Biochemist: The target is a Staphylococcus DUF1474 family protein: MNVRIIDLFYEIEIIKNKFENLAQTHAWFGENIFKYEDMPKTKEQLLLYAHGYKEARIHNEQTLDLMYYYLSDFDKIIRKFHEIEKALSDESLATESDNA

The starting design is a 91-residue minibinder: GEEAFLRRLERLAVSYGSPVQVALDALILVARTGKRYSEDRARYDLRQVRRYSEEVSPEILDLIRRAAEAAVRRDRDALLEYLRQLQEAMA

The predicted pose of the binder on its target:
Amino acid sequence: MNVRIIDLFYEIEIIKNKFENLAQTHAWFGENIFKYEDMPKTKEQLLLYAHGYKEARIHNEQTLDLMYYYLSDFDKIIRKFHEIEKALSDESLATESDNA
Amino acid sequence: GEEAFLRRLERLAVSYGSPVQVALDALILVARTGKRYSEDRARYDLRQVRRYSEEVSPEILDLIRRAAEAAVRRDRDALLEYLRQLQEAMA
């Protein structure tokens, strides 16, 4: 089995785990911010949401930054698979030419 | 090399759970790119680790805090040093 392919499968598993962890932190954020079935109704409840604005903005920024970071790593893996695919295709074509 | 060490730390962080993985990846991203990392970001990351990661040792939590502080002050050498210490402590 090609060592490069085994390493790439391992990297896919790592990225999947990273997205799962990111999703977990986002789920906790949702539990902390969306406390009411419909909407906050009292002045005190509305003030809690106003005080949480900065934290919500930080969480949103972090989630987006890490999504792009993990997607960039995933894109690198996809390009490595394309390199393997091309090498196999070139090897097959060379074999056909040699047999002619 | 620096890339190999950072990749090892990323892999170790996966096994420590969501808030540790997210905090460390944010700090590694700062180390790799030099992007800004605010005090508000550091406070949020550390609070999530304390709240959701009961099994994180005081040593590891202190190292994450020190790394976050280095990232806030944009001290890349200190940040990398604390990340190296984290890799050793988490291994």

Where do they meet?

Structural biologist: Three binder helices face a helical target surface, where aromatic W28, Y69 and Y70 and aliphatic L22, I58 and L66 lie among polar groups such as K18, N21 and Q62. All structures and binding changes here are computed predictions, not observations. From here on, residues are the binder's unless marked as the target's.

Biochemist: The first step is R32Y. R32 lies against target Y69 and hydrogen-bonds to it. What happens?

Structural biologist: Predicted binding is essentially unchanged. Tyrosine keeps the packing without the hydrogen bond, suggesting that bond is dispensable. Only improvements carry forward, so the starting design remains the parent sequence.

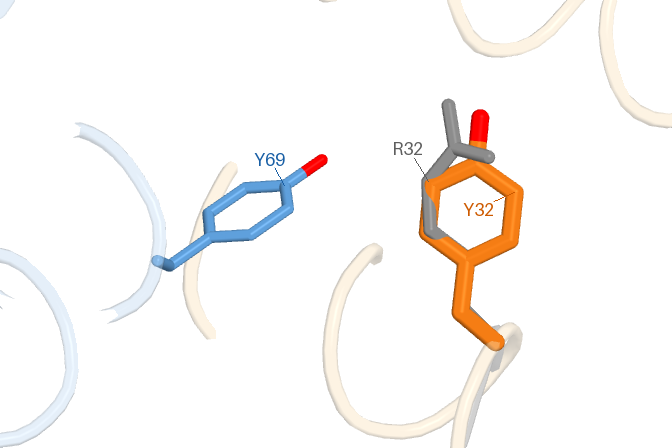
R32Y beside target Y69, with the old side chain gray, the new one orange and target residues blue. In every panel, a dashed line is a polar contact in that particular model; the discussion ignores those that don't recur across predictions.

Biochemist: In helix 1, R11 rests on target Y10. What about R11K?

Structural biologist: It is expected neither to help nor to hurt. Lysine, also long and positive, reaches the same ring.

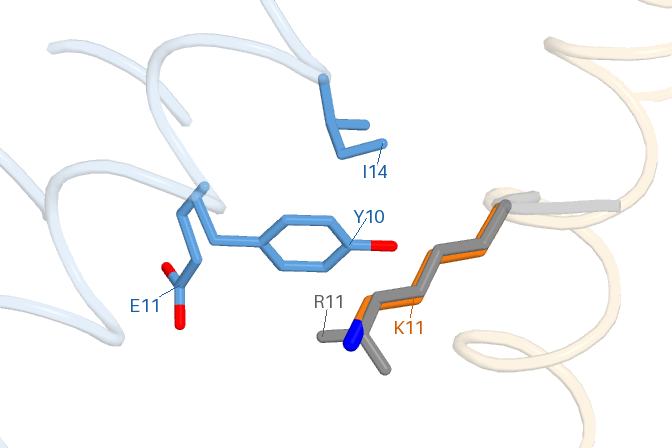
R11K with target Y10, E11 and I14.

Biochemist: And R11M, removing the charge at that contact?

Structural biologist: Expected affinity stays level. Methionine also meets target Y10, so the contact probably needs no charge.

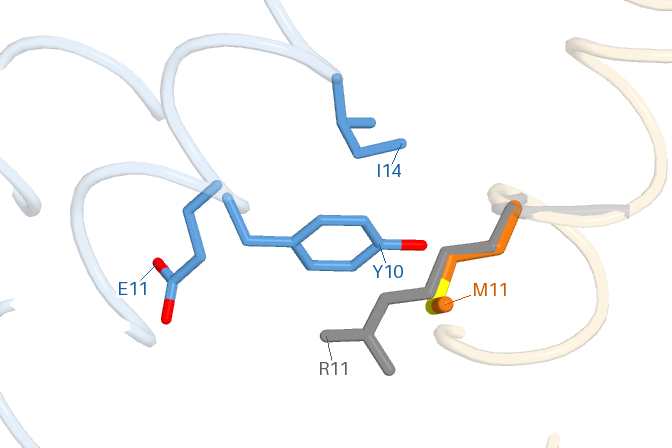
R11M with target Y10, E11 and I14.

Biochemist: Next is E10V+L29G. E10 forms a salt bridge with target K18 and a hydrogen bond with target Y69, which L29 also touches.

Structural biologist: The pair is predicted to weaken binding. Valine only grazes target I14 and K18, glycine makes no lasting contact, and R32 stops packing against target Y69. Uncovering that ring may contribute, as may glycine loosening helix 2.

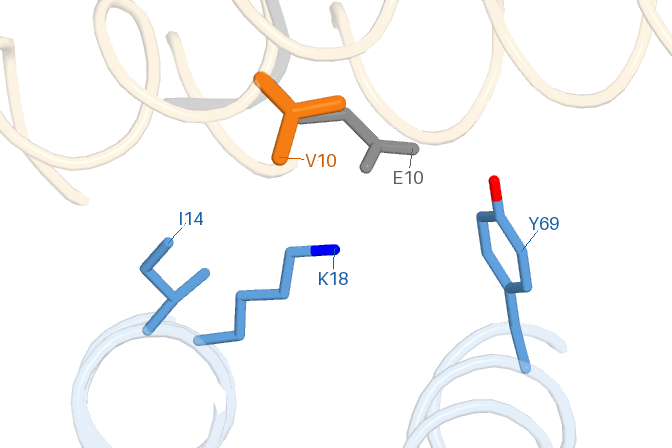
E10V with target I14, K18 and Y69.

Biochemist: What about Q21N? In helix 2, Q21 sits against target N21.

Structural biologist: This is predicted to strengthen binding and joins the parent sequence. The shorter amide keeps that contact and adds a hydrogen bond to target K18, a plausible source of the gain. Meanwhile, E10 trades its salt bridge to that lysine for a backbone hydrogen bond.

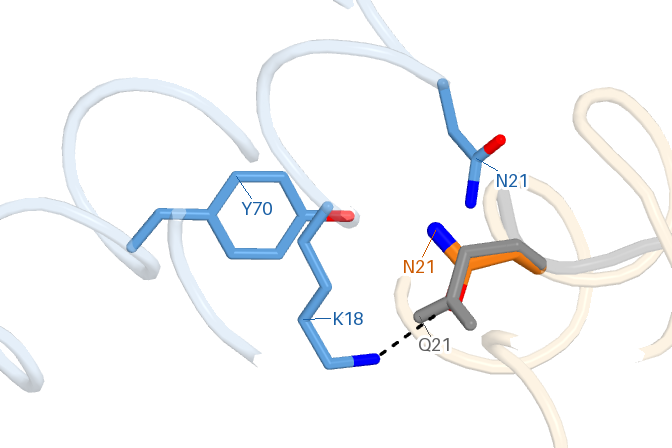
Q21N with target K18, N21 and Y70.

Biochemist: And S18E? S18 hydrogen-bonds to target N21 and nestles against target Q24 and W28.

Structural biologist: That substitution is expected to reduce affinity. Glutamate keeps the packing but loses the hydrogen bond, which may require serine's short reach.

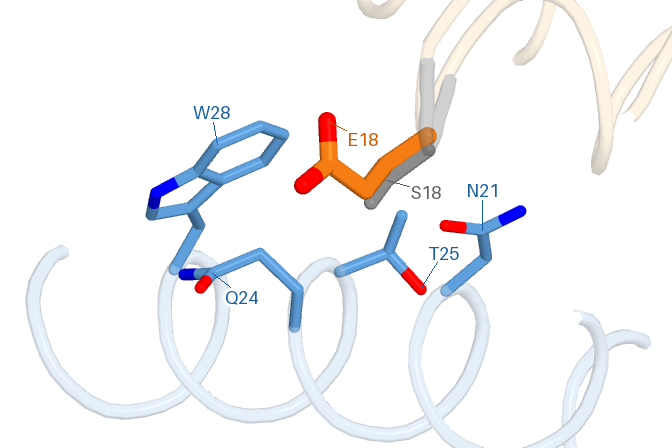
S18E with target N21, Q24, T25 and W28.

Biochemist: Then comes E10M+N21E. Both old residues hydrogen-bond to target K18, and E10 also to target Y69.

Structural biologist: Together they are expected to hurt. E21 gains a salt bridge to target K18 and a hydrogen bond to target N21, but M10 merely packs against target Y69. Losing that hydrogen bond could matter, though either substitution may be responsible.

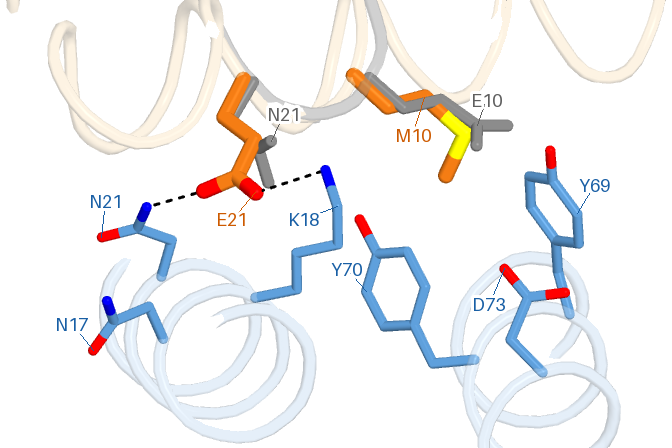
E10M+N21E with target K18, N21 and Y69.

Biochemist: How about R41L+I64M? In helix 3, R41 touches target I58 and Q62 and pairs with target D65. I64, in helix 4, has no stable target contact.

Structural biologist: This step is predicted to boost binding, so both join Q21N in the parent sequence. Leucine gives up the salt bridge but keeps both packing contacts, while M64 stays off the target. A compact hydrophobic side chain may suit target I58, but neither substitution can be credited alone.

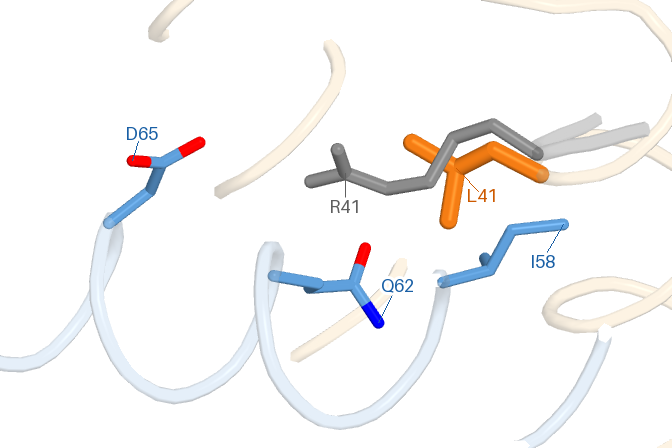
R41L with target I58, Q62 and D65.

Biochemist: I28 only brushes target Y69. What does I28P do?

Structural biologist: It is predicted to diminish binding sharply. That glancing contact survives, but E10 and N21 lose their hydrogen bonds to target K18, and V22 leaves target Q62. Proline probably distorts helix 2, displacing other interface residues.

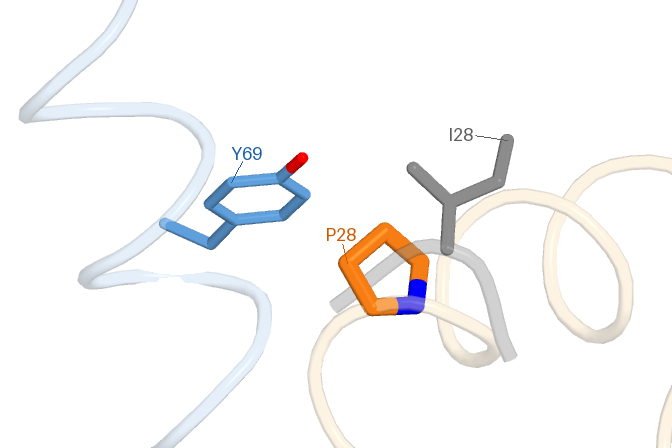
I28P with target Y69.

Biochemist: Next is S18Q+R51L. S18 hydrogen-bonds to target N21, and R51 to target N32.

Structural biologist: The combination is expected to hurt badly. Both bonds disappear, as does Y52's bond to target N32, although glutamine retains serine's packing. The combined polar losses may explain it.

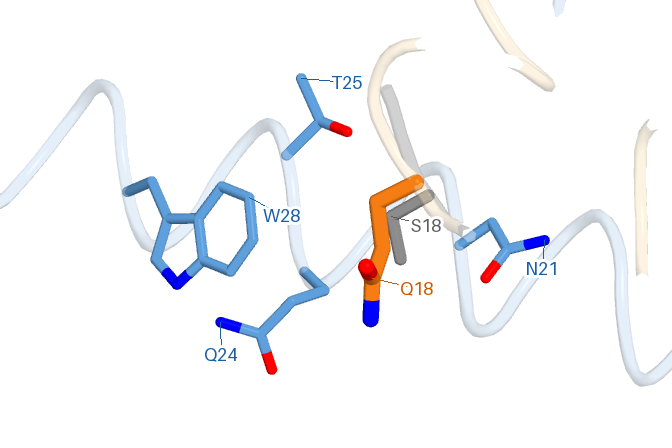
S18Q with target N21, Q24, T25 and W28.

Biochemist: And V14Y+D40Y? V14 fits against target I14, N17 and K18. D40 touches target I58 and forms a salt bridge with target K54.

Structural biologist: These are expected to reduce affinity greatly. Y14 loses contact with target K18, and the E10 and N21 hydrogen bonds to that lysine go too. Y40 lies against target E55 and I58, without the salt bridge. Either bulky ring may shift the fit.

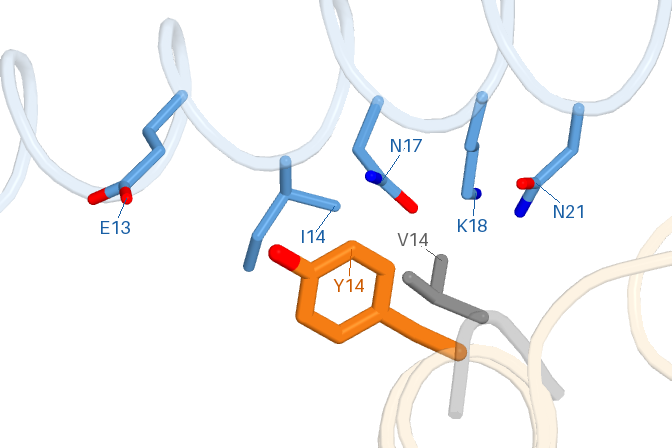
V14Y with target I14, N17 and K18.

Biochemist: What of V22A+D45N? V22 sits among target L22, T25, Q62 and L66, while D45 hydrogen-bonds to target Q62.

Structural biologist: This pair is predicted to weaken binding. N45 keeps the hydrogen bond, but alanine scarcely reaches target Q62 and L66. Lost packing is the likelier cause, though the step doesn't isolate it.

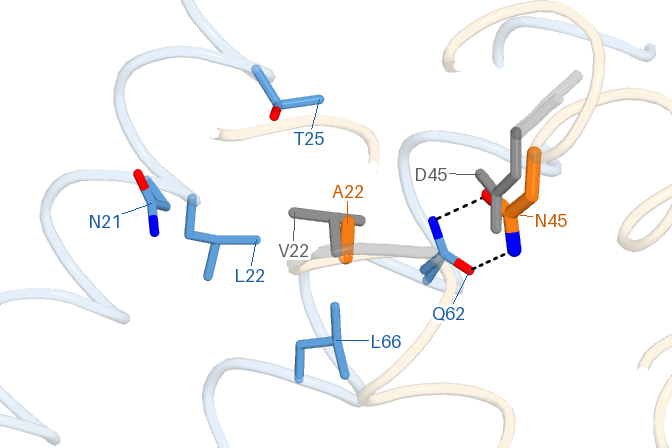
V22A+D45N with target L22, T25, Q62 and L66.

Biochemist: R51E reverses the charge of a residue bonded to target N32. Does it matter?

Structural biologist: Predicted affinity holds steady, although glutamate has no lasting target contact. R51's bond thus looks dispensable, which casts suspicion on S18Q in the earlier pair.

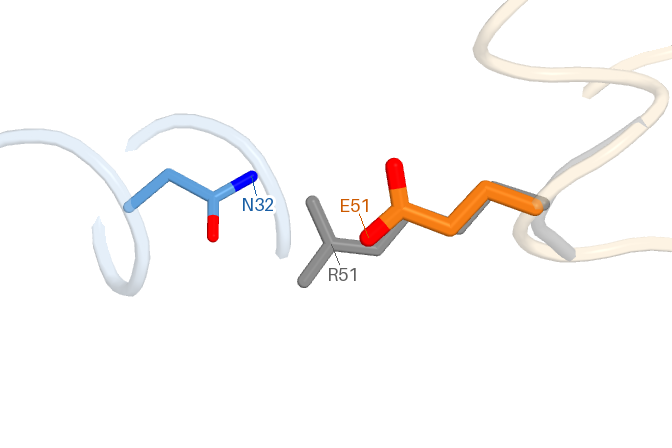
R51E with target N32.

Biochemist: Then N21E+E55R. Binder N21 hydrogen-bonds to target K18, while binder E55 is in a loop without stable target contacts.

Structural biologist: The step is predicted to diminish binding. E21 again makes a salt bridge to target K18 and a hydrogen bond to target N21, so the contacts don't explain the decline. Both steps containing N21E fare worse, but neither tests it alone.

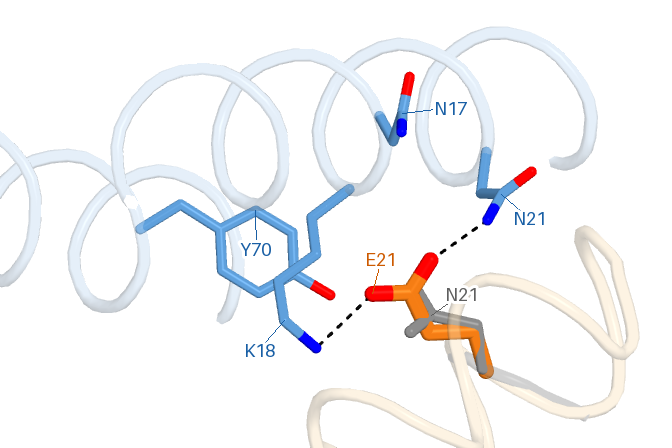
N21E with target N17, K18, N21 and Y70.

Biochemist: How about S18Y+Y52F? Both old residues touch target W28, with S18 bonded to target N21 and Y52 to target N32.

Structural biologist: They are expected to hurt. F52 keeps its ring contact but lacks the hydroxyl for that bond. Y18 bonds to target N21 through its backbone instead, while P19 and V22 lose packing, suggesting that tyrosine crowds this end of helix 2.

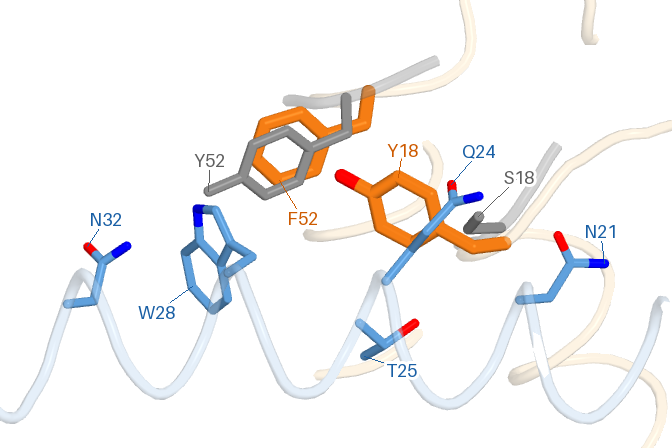
S18Y+Y52F with target N21, T25, W28 and N32.

Biochemist: And R7N? R7 pairs with target D73 but lies near the positive target K76.

Structural biologist: No real change in binding is predicted. Asparagine loses both the attraction and the repulsion, which may roughly cancel.

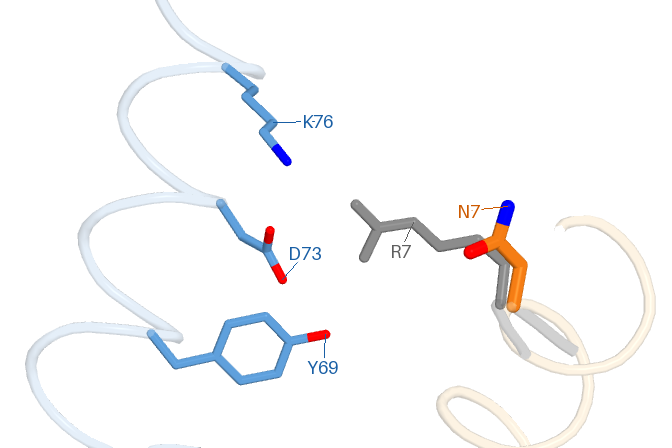
R7N with target Y69, D73 and K76.

Biochemist: D25 forms a salt bridge with target K18 and both touches and hydrogen-bonds to target Y70. What does D25T do?

Structural biologist: It is predicted to weaken binding severely. Threonine lies against target Y69 and Y70 but makes neither polar link, and R7's salt bridge also goes. The carboxylate probably anchors this region by engaging two partners at once.

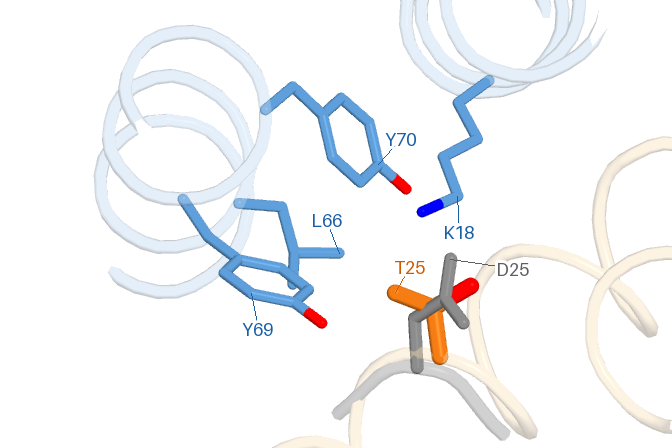
D25T with target K18, L66, Y69 and Y70.

Biochemist: What about N21H, replacing the amide bonded to target K18?

Structural biologist: Histidine is expected to reduce affinity. It hydrogen-bonds to target N21 and Y70 but only packs against target K18. Asparagine's size and bonding geometry seem to suit that lysine better.

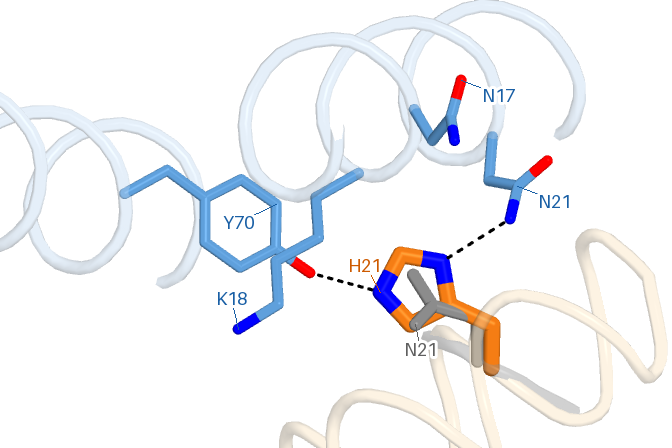
N21H with target N17, K18, N21 and Y70.

Biochemist: And S18Y alone, where serine meets target N21, Q24 and W28?

Structural biologist: This substitution is predicted to diminish binding. Tyrosine rests on target T25 instead, bonding to target N21 only through its backbone, and P19 leaves target W28. As with glutamate and glutamine, a larger side chain apparently cannot reproduce serine's fit.

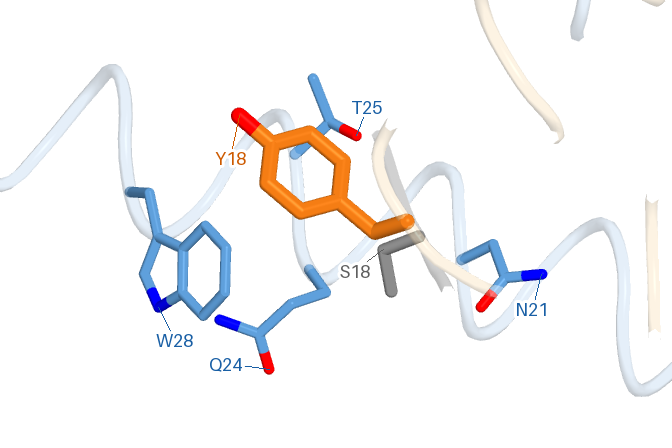
S18Y with target N21, Q24, T25 and W28.

Biochemist: Which design comes out best?

Structural biologist: Q21N+R41L+I64M, which is expected to enhance affinity greatly over the start and has a confidently predicted interface. Its sequence is: GEEAFLRRLERLAVSYGSPVNVALDALILVARTGKRYSEDLARYDLRQVRRYSEEVSPEILDLMRRAAEAAVRRDRDALLEYLRQLQEAMA

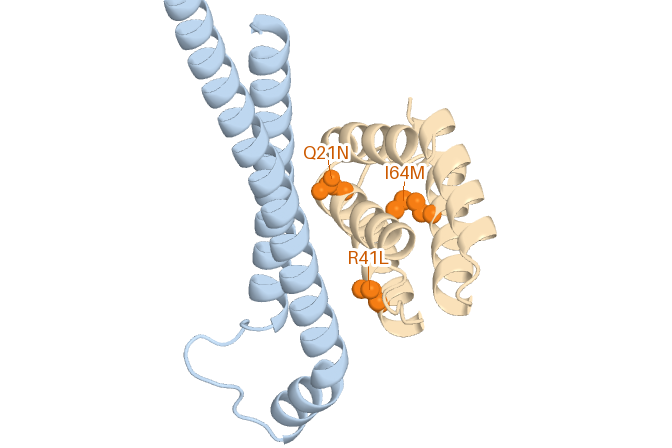
The final complex, with the target pale blue, the binder pale orange and the Q21N+R41L+I64M side chains as orange spheres.

Biochemist: So what does this target want from a binder?

Structural biologist: The predictions favor an intact helix 2 with compact side chains: serine at 18 for target N21, asparagine at 21 for target K18, aspartate at 25 for target K18 and Y70, and probably valine at 22 for the patch around target L22 and L66. Less certainly, paired substitutions support leucine at 41 with methionine at 64, and keeping E10, V14, L29 and D40. Positions 7, 11, 32 and 51 tolerate the single substitutions tried.

They disfavor proline at 28, larger residues at 18 or 21, and losing the carboxylate at 25. An extra salt bridge or hydrogen bond does not by itself promise stronger predicted binding.